An arginine on a helix of the sporulation protein from Evtepia gabavorous marks the site considered here, a mostly polar surface that also carries histidines, lysines and a tyrosine. This protein is the target, and the binder is a helical miniprotein of 71 residues.

Target sequence: MKLILQSTLRSLGITEKYAGFSLAVTAISLCFERPSRLRSVTKEVYWETAELHGCNRSDVERNIRTVIHHAWKVNRPGLQALSEYPLLAPPSVSDFLQIMVSHLKKAMLPIQGTNAG

Starting binder sequence: GAEEIFEAFFDEDGELDLEVFNAYVSRHSDAFDRALEELGLTEDEFWRALDRYDQDALRRIMRRYAEEIAA

The two are predicted to dock like this:
């Protein structure tokens, strides 16, 4: 799961250069393990991610929003390709987490049901 | 100083440089909170200004942020 997640983030232009990279990996992983966390990202995601990384909840949100906006600027088509819905603006953190979790669930289907070619 | 920091936030086209923003918020997150508070703005209002290319709002926010960083 984590290798696919990191590879997907890098394809969007979200790399280790950004503080939000590792925060996004943690946040997406938490939601992948328990999708109900998406109902309240502030309570279920930001605080736990902040605790695991030794930073403030506002740091988590701000740094993840920064990398989302970066991805929108440098690879909008890639971000759109992951979404099942038209993206008319950069997605919210909550929507981005949902997009990534949904993508990972599809990619993790038995023996990679997705055709690479 | 504050003016040098402020100018660093914007690229040749006058758009917010997210790499520079990332570098500063990684180290000066509390200063950004103070800048928004001083302007009476929410985090969402900043991101909406970015999404809408509201350059006047972005410049006002980033100038205040630069001042908080330099303080």
């Amino acid at each position: 799961m984590k290798l696919i997640l990191q590879s997907t983030l890098r394809s969007l232009g979200i790399t280790e250069k950004y503080a939000g990279f590792s925060l996004a990996v943690t946040a997406i992983s938490l939601c992948f393990e328990r999708p109900s966390r998406l109902r309240s990202v502030t309570k279920e995601v930001y605080w736990e991610t902040a605790e695991l990384h030794g930073c403030n909840r506002s740091d988590v949100e701000r740094n993840i929003r920064t990398v989302i906006h970066h991805a929108w600027k440098v690879n909008r088509p890639g971000l759109q390709a992951l979404s099942e819905y038209p993206l008319l603006a950069p997605p919210s953190v909550s929507d981005f987490l949902q997009i990534m979790v949904s993508h990972l669930k599809k990619a993790m289907l038995p023996i990679q049901g997705t055709n690479a070619g | 100083g504050a003016e040098e920091i402020f100018e660093a936030f914007f690229d040749e086209d006058g758009e917010l440089d997210l790499e520079v923003f990332n570098a500063y918020v990684s180290r000066h997150s509390d200063a950004f909170d103070r800048a928004l508070e001083e302007l009476g703005l929410t985090e969402d209002e900043f991101w909406r200004a970015l999404d809408r290319y509201d350059q006047d709002a972005l410049r006002r926010i980033m100038r205040r942020y630069a001042e908080e960083i330099a303080a």

All structures and outcomes are computed, so each verdict rests on a prediction and none on an experiment.

In the starting design, that arginine, target Arg62, is surrounded by binder Val25, Ser29, Phe32, Asp33 and Glu43. Binder Leu18, Trp47, Leu50 and Asp51 gather around target His69, while binder Glu19 and Asn22 face the target stretch from Lys17 to Ala19. Every mutant is made by replacing binder residues in the best design so far.

Against the starting design, the Ser29Gln mutant loses heavily on predicted affinity. Ser29, in binder helix 3, hydrogen-bonds to target Asp59 and Arg62, whereas the mutant cannot be placed reliably on the target. Glutamine is also polar, but its longer side chain may not fit where a short hydroxyl does. Serine is kept.

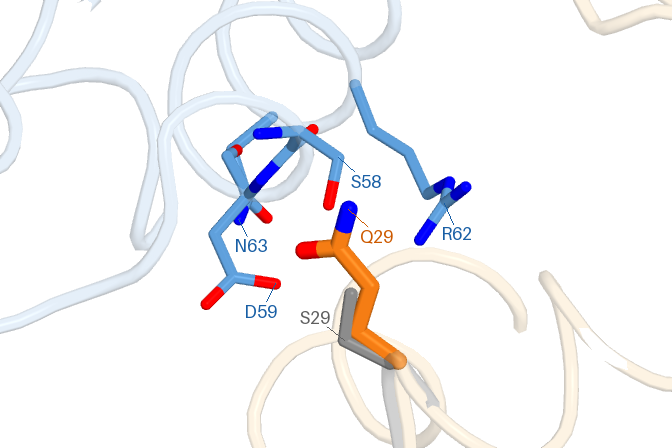
Ser29Gln is overlaid on the earlier design's pose, with the old side chain gray, the new one orange, and target Ser58, Asp59, Arg62 and Asn63 blue. Here and below, any dashes link polar atoms that lie close in one sampled model; the description keeps to bonds found in a majority of the models.

The Glu19Gln/Val25Leu/Phe32Leu mutant is set against the starting design, and its predicted binding is inferior. Beforehand, binder Glu19 in helix 2 forms a salt bridge with target Lys17, and binder Val25 and Phe32 rest against target Arg62. The mutant has no dependable binding geometry and is dropped. Either the lost charge or altered packing around the arginine could be responsible.

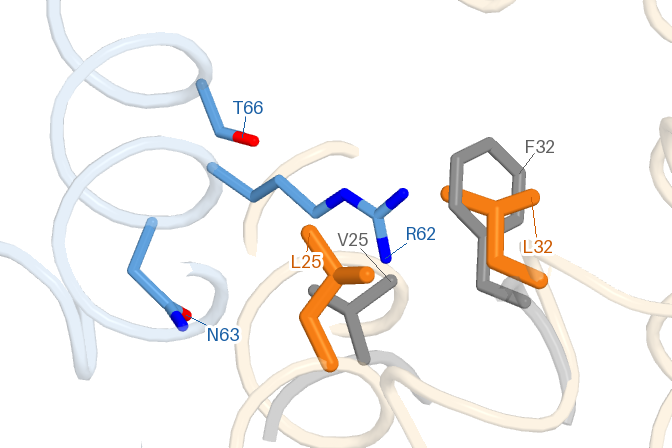
Val25Leu and Phe32Leu are shown with target Arg62, Asn63 and Thr66.

After Glu19Ala, Asn22Asp and Glu43Met, the binder is expected to bind far more loosely. The replacements remove the carboxylates that pair with target Lys17 and Arg62. They also put a charge at binder position 22, where asparagine lies against target Tyr18 and hydrogen-bonds to the backbone of target Ala19. The new complex is too uncertain to show which change matters, and none is retained.

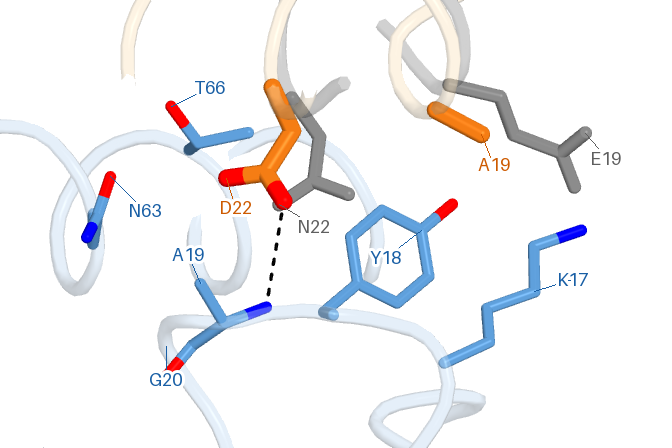
Asn22Asp and Glu19Ala appear beside target Lys17, Tyr18, Ala19 and Gly20.

Asn22Asp and Ser29Glu, applied to the starting design, yield a much looser predicted binder. Two neutral hydrogen-bonding residues become acidic, and no trustworthy pose emerges. Repulsion between binder Glu29 and target Asp59, a partner of the original serine, is plausible, although this mutant does not separate the two replacements. The starting design stands.

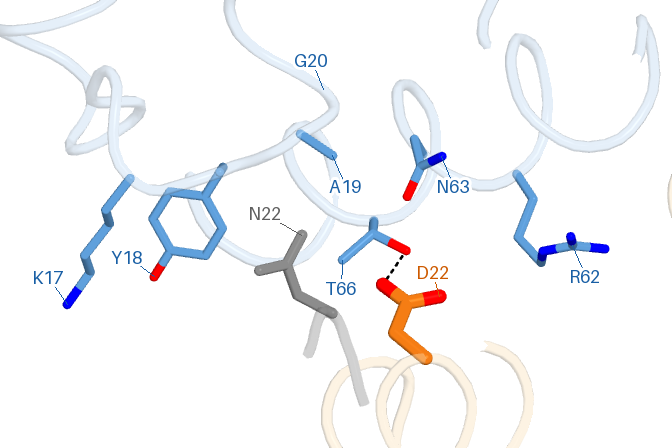
Asn22Asp is drawn with target Tyr18, Ala19, Asn63 and neighbouring residues.

The bottom line on Trp47Ser with Asp51Glu is much poorer predicted binding. In binder helix 4, Trp47 lies across target Arg65, Thr66 and His69, while binder Asp51 hydrogen-bonds to that histidine and touches target Pro90. Serine cannot cover the surface that an indole ring does, which may explain the loss, but the mutant's own contacts are unresolved. Both replacements are discarded.

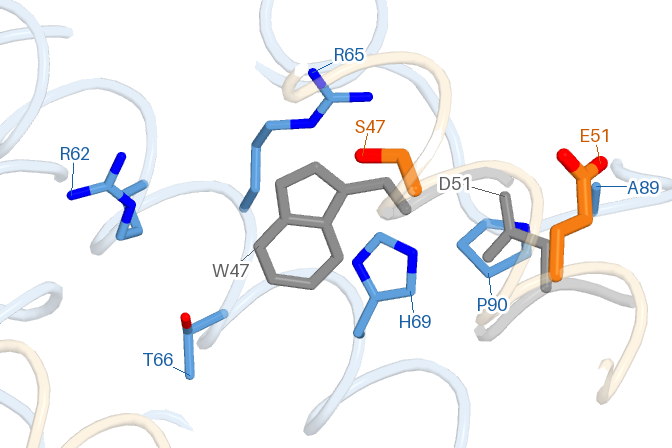
Trp47Ser and Asp51Glu are overlaid on the earlier pose near target Arg65, Thr66, His69 and Pro90.

Against the starting design, the Phe21Val/Asp33Asn mutant loses by a wide margin on computed affinity. Binder Phe21, in helix 2, only grazes target Thr66, and binder Asp33, in helix 3, forms a salt bridge with target Arg62. The mutant finds no convincing placement and is set aside. The lost charge could matter, or the phenylalanine could support the binder's own fold in a way that valine cannot.

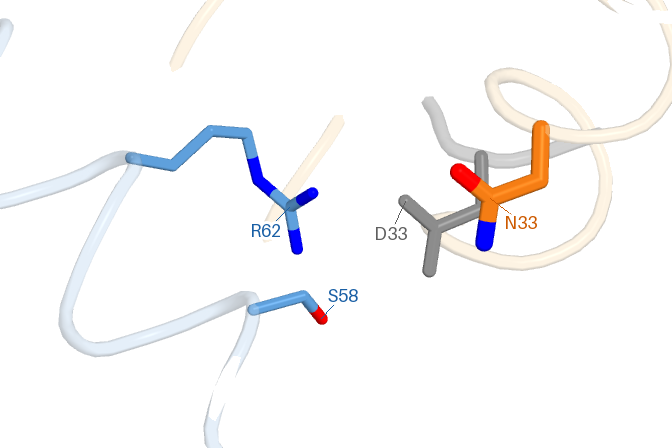
Asp33Asn is shown beside target Ser58 and Arg62.

The Asn22Ser mutant is compared with the starting design, and its modelled binding is superior. Serine stays against target Tyr18 but gives up the hydrogen bond to the backbone of target Ala19. Elsewhere, binder Leu18 gains contact with target Thr66, binder Glu19 meets target Tyr18, and binder Asp44 is no longer close to the like charge of target Glu61. The smaller residue may let the binder settle more favorably. This mutant becomes the best design so far.

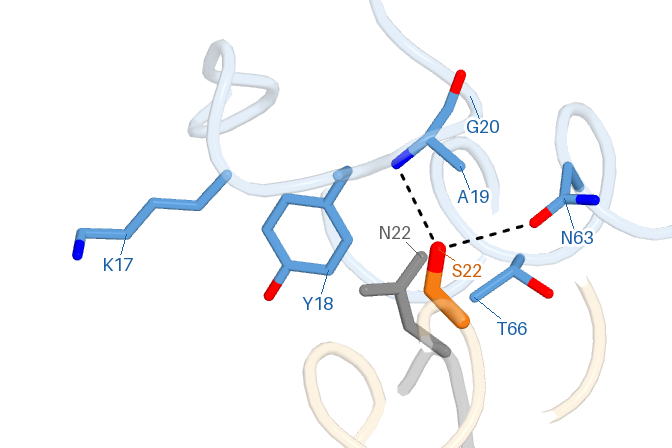
Asn22Ser appears with target Tyr18, Ala19, Gly20 and Thr66.

After Val25Glu and Ser29Tyr, the binder is predicted to bind far more loosely than the best design so far. In that design, binder Val25 leans on target Arg62, and binder Ser29 hydrogen-bonds to target Asp59 and Arg62, reaching the arginine through its backbone as well. The mutant's position on the target is uncertain. A bulky ring may crowd this close approach, though the new charge could also contribute. Neither replacement is kept.

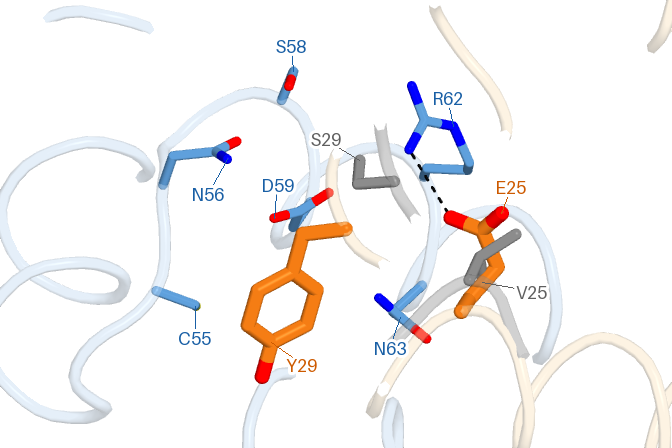
Ser29Tyr and Val25Glu are drawn with target Asn56, Asp59, Arg62 and Asn63.

Ser29Glu, applied alone, yields a far looser binder in the prediction. The glutamate touches and hydrogen-bonds to target Asn56, but the serine's bonds to target Asp59 and Arg62 disappear, and the new carboxylate lies near that of the aspartate. The new contact apparently cannot offset the lost bonds and the repulsion. Serine remains, and the result suggests that Ser29Glu could also account for the earlier loss alongside Asn22Asp.

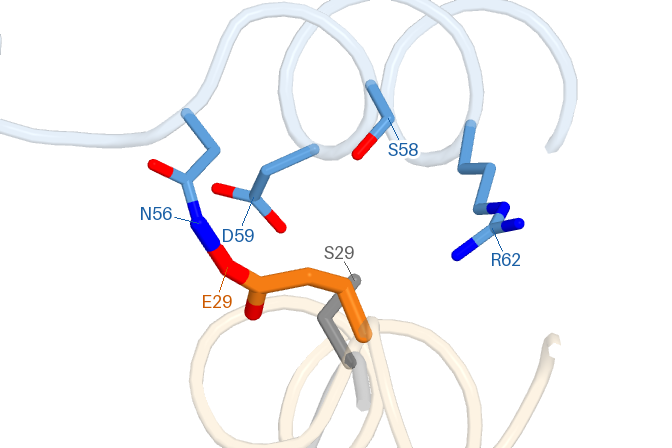
Ser29Glu is shown among target Asn56, Ser58, Asp59 and Arg62.

For Glu19Leu with Ser22Arg, the verdict is much poorer computed binding. Binder Glu19 lies against target Lys17 and Tyr18, and binder Ser22 against the same tyrosine. No reliable complex is obtained for the mutant, which is dropped. Arginine may be too large here, and removing an acid while adding a base may be unfavorable near the target lysine.

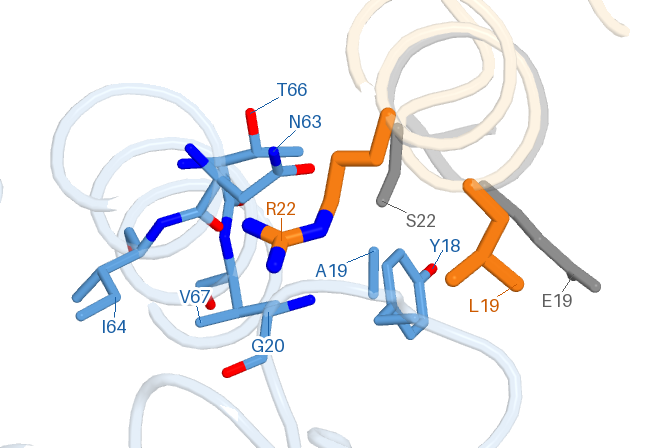
Ser22Arg and Glu19Leu are overlaid on the earlier pose near target Tyr18, Ala19, Asn63 and Thr66.

Against the best design so far, the Trp47Phe/Asp51Glu mutant wins on predicted affinity. Phenylalanine preserves the tryptophan's contacts with target Arg65, Thr66 and His69, though not with Arg62 in this model. Binder Glu51 still touches target Pro90 but lacks the hydrogen bond to target His69. Binder Phe21 now presses against target Thr66, and binder Glu43 against target Arg62. Since Asp51Glu also accompanies the unfavorable Trp47Ser mutant, the contrast suggests that binder position 47 needs a large, preferably aromatic, side chain. Both replacements are carried forward.

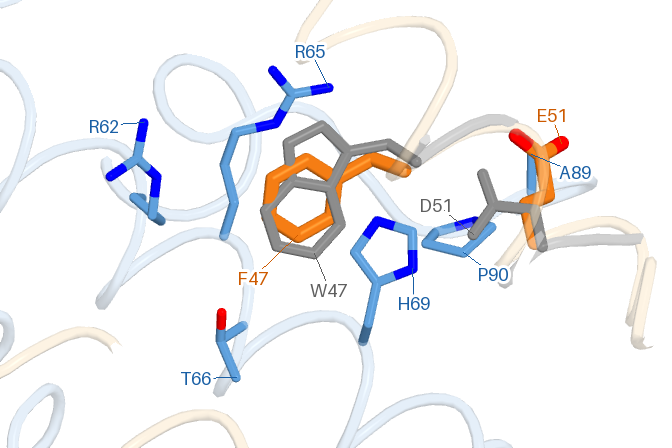
Trp47Phe and Asp51Glu appear with target Arg62, Arg65, Thr66, His69 and Pro90.

The Val25Asn/Asp33Asn/Glu43Asp mutant is set against the best design so far, and its computed binding is superior. All three positions face target Arg62. Binder Asn25 only brushes the arginine and target Asn63, binder Asn33 offers a hydrogen bond in place of a salt bridge, and binder Asp43 in helix 4 keeps the salt bridge without the glutamate's packing. These contacts do not explain the gain, and no single replacement can be credited. All three are adopted. The tolerance of Asp33Asn here casts suspicion on Phe21Val in the earlier pair.

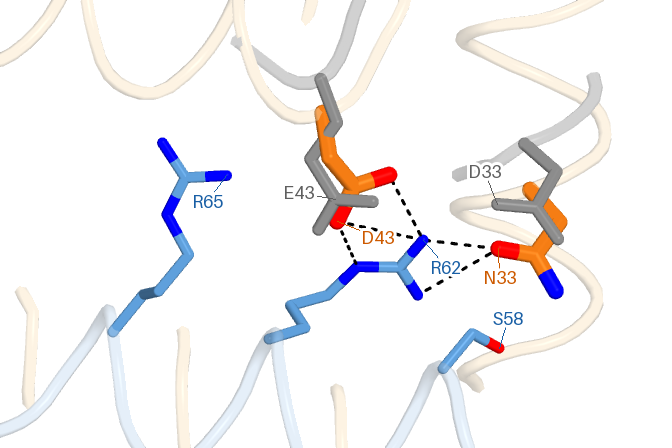
Glu43Asp and Asp33Asn are drawn with target Ser58, Arg62 and Arg65.

After Leu36Phe and Glu51Leu, the binder is expected to hold the target much more weakly. Leu36, in binder helix 3, has only a glancing contact with target Arg62, and phenylalanine there makes no lasting one. Binder Leu51 still meets target Pro90, but binder Leu18 loses target His69, and binder Phe47 loses a contact it has regained with target Arg62. The added hydrophobic surface may therefore shift the binder without finding a new partner. The pair is rejected.

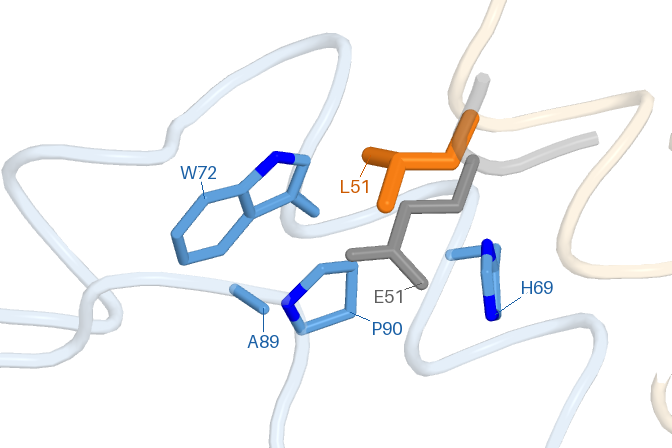
Glu51Leu is shown with target His69, Trp72, Ala89 and Pro90.

Ala8Ser and Ser22Asp, applied together, yield a tighter predicted binder. Position 8, in binder helix 1, has no persistent target contact before or after. Binder Asp22 lies against target Tyr18 and hydrogen-bonds to the backbone of target Ala19, as the serine also does by this stage. Binder Asn25 gains hydrogen bonds to target Arg62 and Asn63, while binder Glu19 loses its packing against target Lys17. A carboxylate suits the exposed backbone amides at the start of a helix and may help in that way, although a contribution from Ala8Ser cannot be excluded. Both are carried forward.

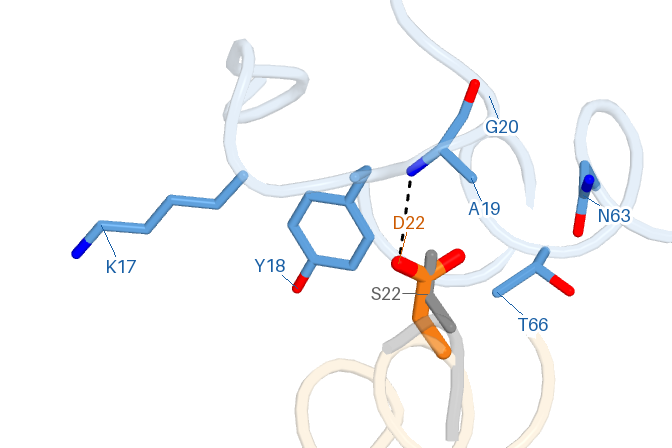
Ser22Asp appears beside target Tyr18, Ala19, Gly20 and Asn63.

The net result of Glu19Val with Asp44Trp is much poorer modelled binding. Valine keeps the glutamate's contact with target Tyr18 and adds target Lys17. In binder helix 4, Asp44 forms a salt bridge with target Arg65 despite the nearby target Glu61, whereas tryptophan finds no stable partner. Binder Phe21 gains contact with target Arg62, and binder Asp22 engages target Ala19 and Gly20 more closely, but binder Leu18 and Phe47 lose target His69 and Thr66, respectively. The lost salt bridge and packing probably outweigh the gains, and the mutant is dropped.

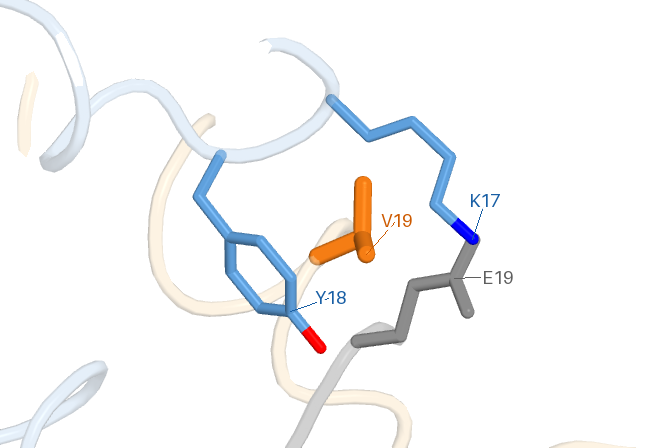
Glu19Val is drawn with target Lys17 and Tyr18.

Against the best design so far, the Glu15Asp mutant ties on predicted affinity. Glu15, in a binder loop, forms a salt bridge with target Lys73, which the shorter aspartate scarcely reaches. The tie suggests that this ion pair contributes little. Glutamate is retained.

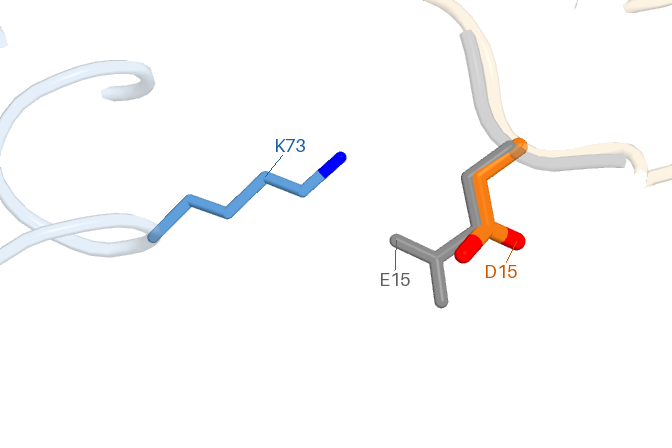
Glu15Asp is shown with target Lys73.

The best design overall is the one obtained with Ala8Ser and Ser22Asp. Relative to the start, it carries Ala8Ser, Asn22Asp, Val25Asn, Asp33Asn, Glu43Asp, Trp47Phe and Asp51Glu. Its predicted binding is far better, and its interface is modelled with confidence.

Final binder sequence: GAEEIFESFFDEDGELDLEVFDAYNSRHSDAFNRALEELGLTDDEFFRALERYDQDALRRIMRRYAEEIAA

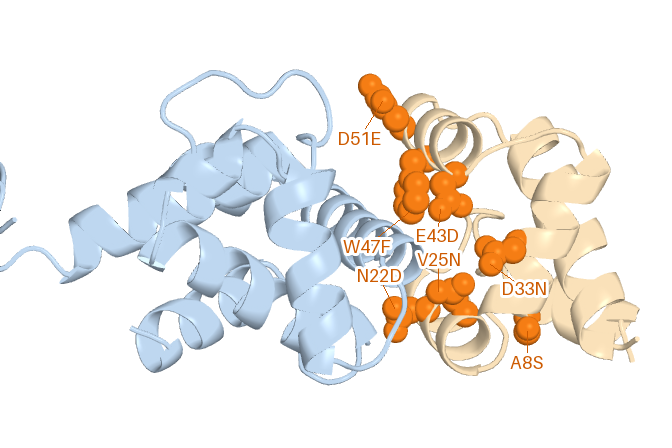
The whole final complex is shown with the target pale blue, the binder pale orange, and side chains that differ from the start as orange spheres.

The predictions favor a binder that surrounds target Arg62 with short polar side chains, namely asparagines at binder positions 25 and 33 and aspartate at 43, supported by the ring of Phe32. Binder position 29 is best left as serine. Although it is not among the main contacts of the final model, every mutant with a larger residue there fares far worse, including glutamine and glutamate tested alone.

Along target Arg65, Thr66, His69 and His70, the predictions favor an aromatic ring at binder position 47, with Leu18 and Leu50 alongside and an acid at 44 to pair with the arginine. Binder Glu51 rests against target Pro90. Beside target Tyr18 and the Ala19 backbone, binder position 22 does best with a compact hydrogen-bond acceptor, serine or aspartate, while position 15 tolerates either acid.

The clearest thing to avoid is added bulk at binder position 29. Arginine at 22, serine at 47, valine at 21 and hydrophobic replacements of the acids at 44 and 51 also accompany large predicted losses, although each is seen only together with another replacement.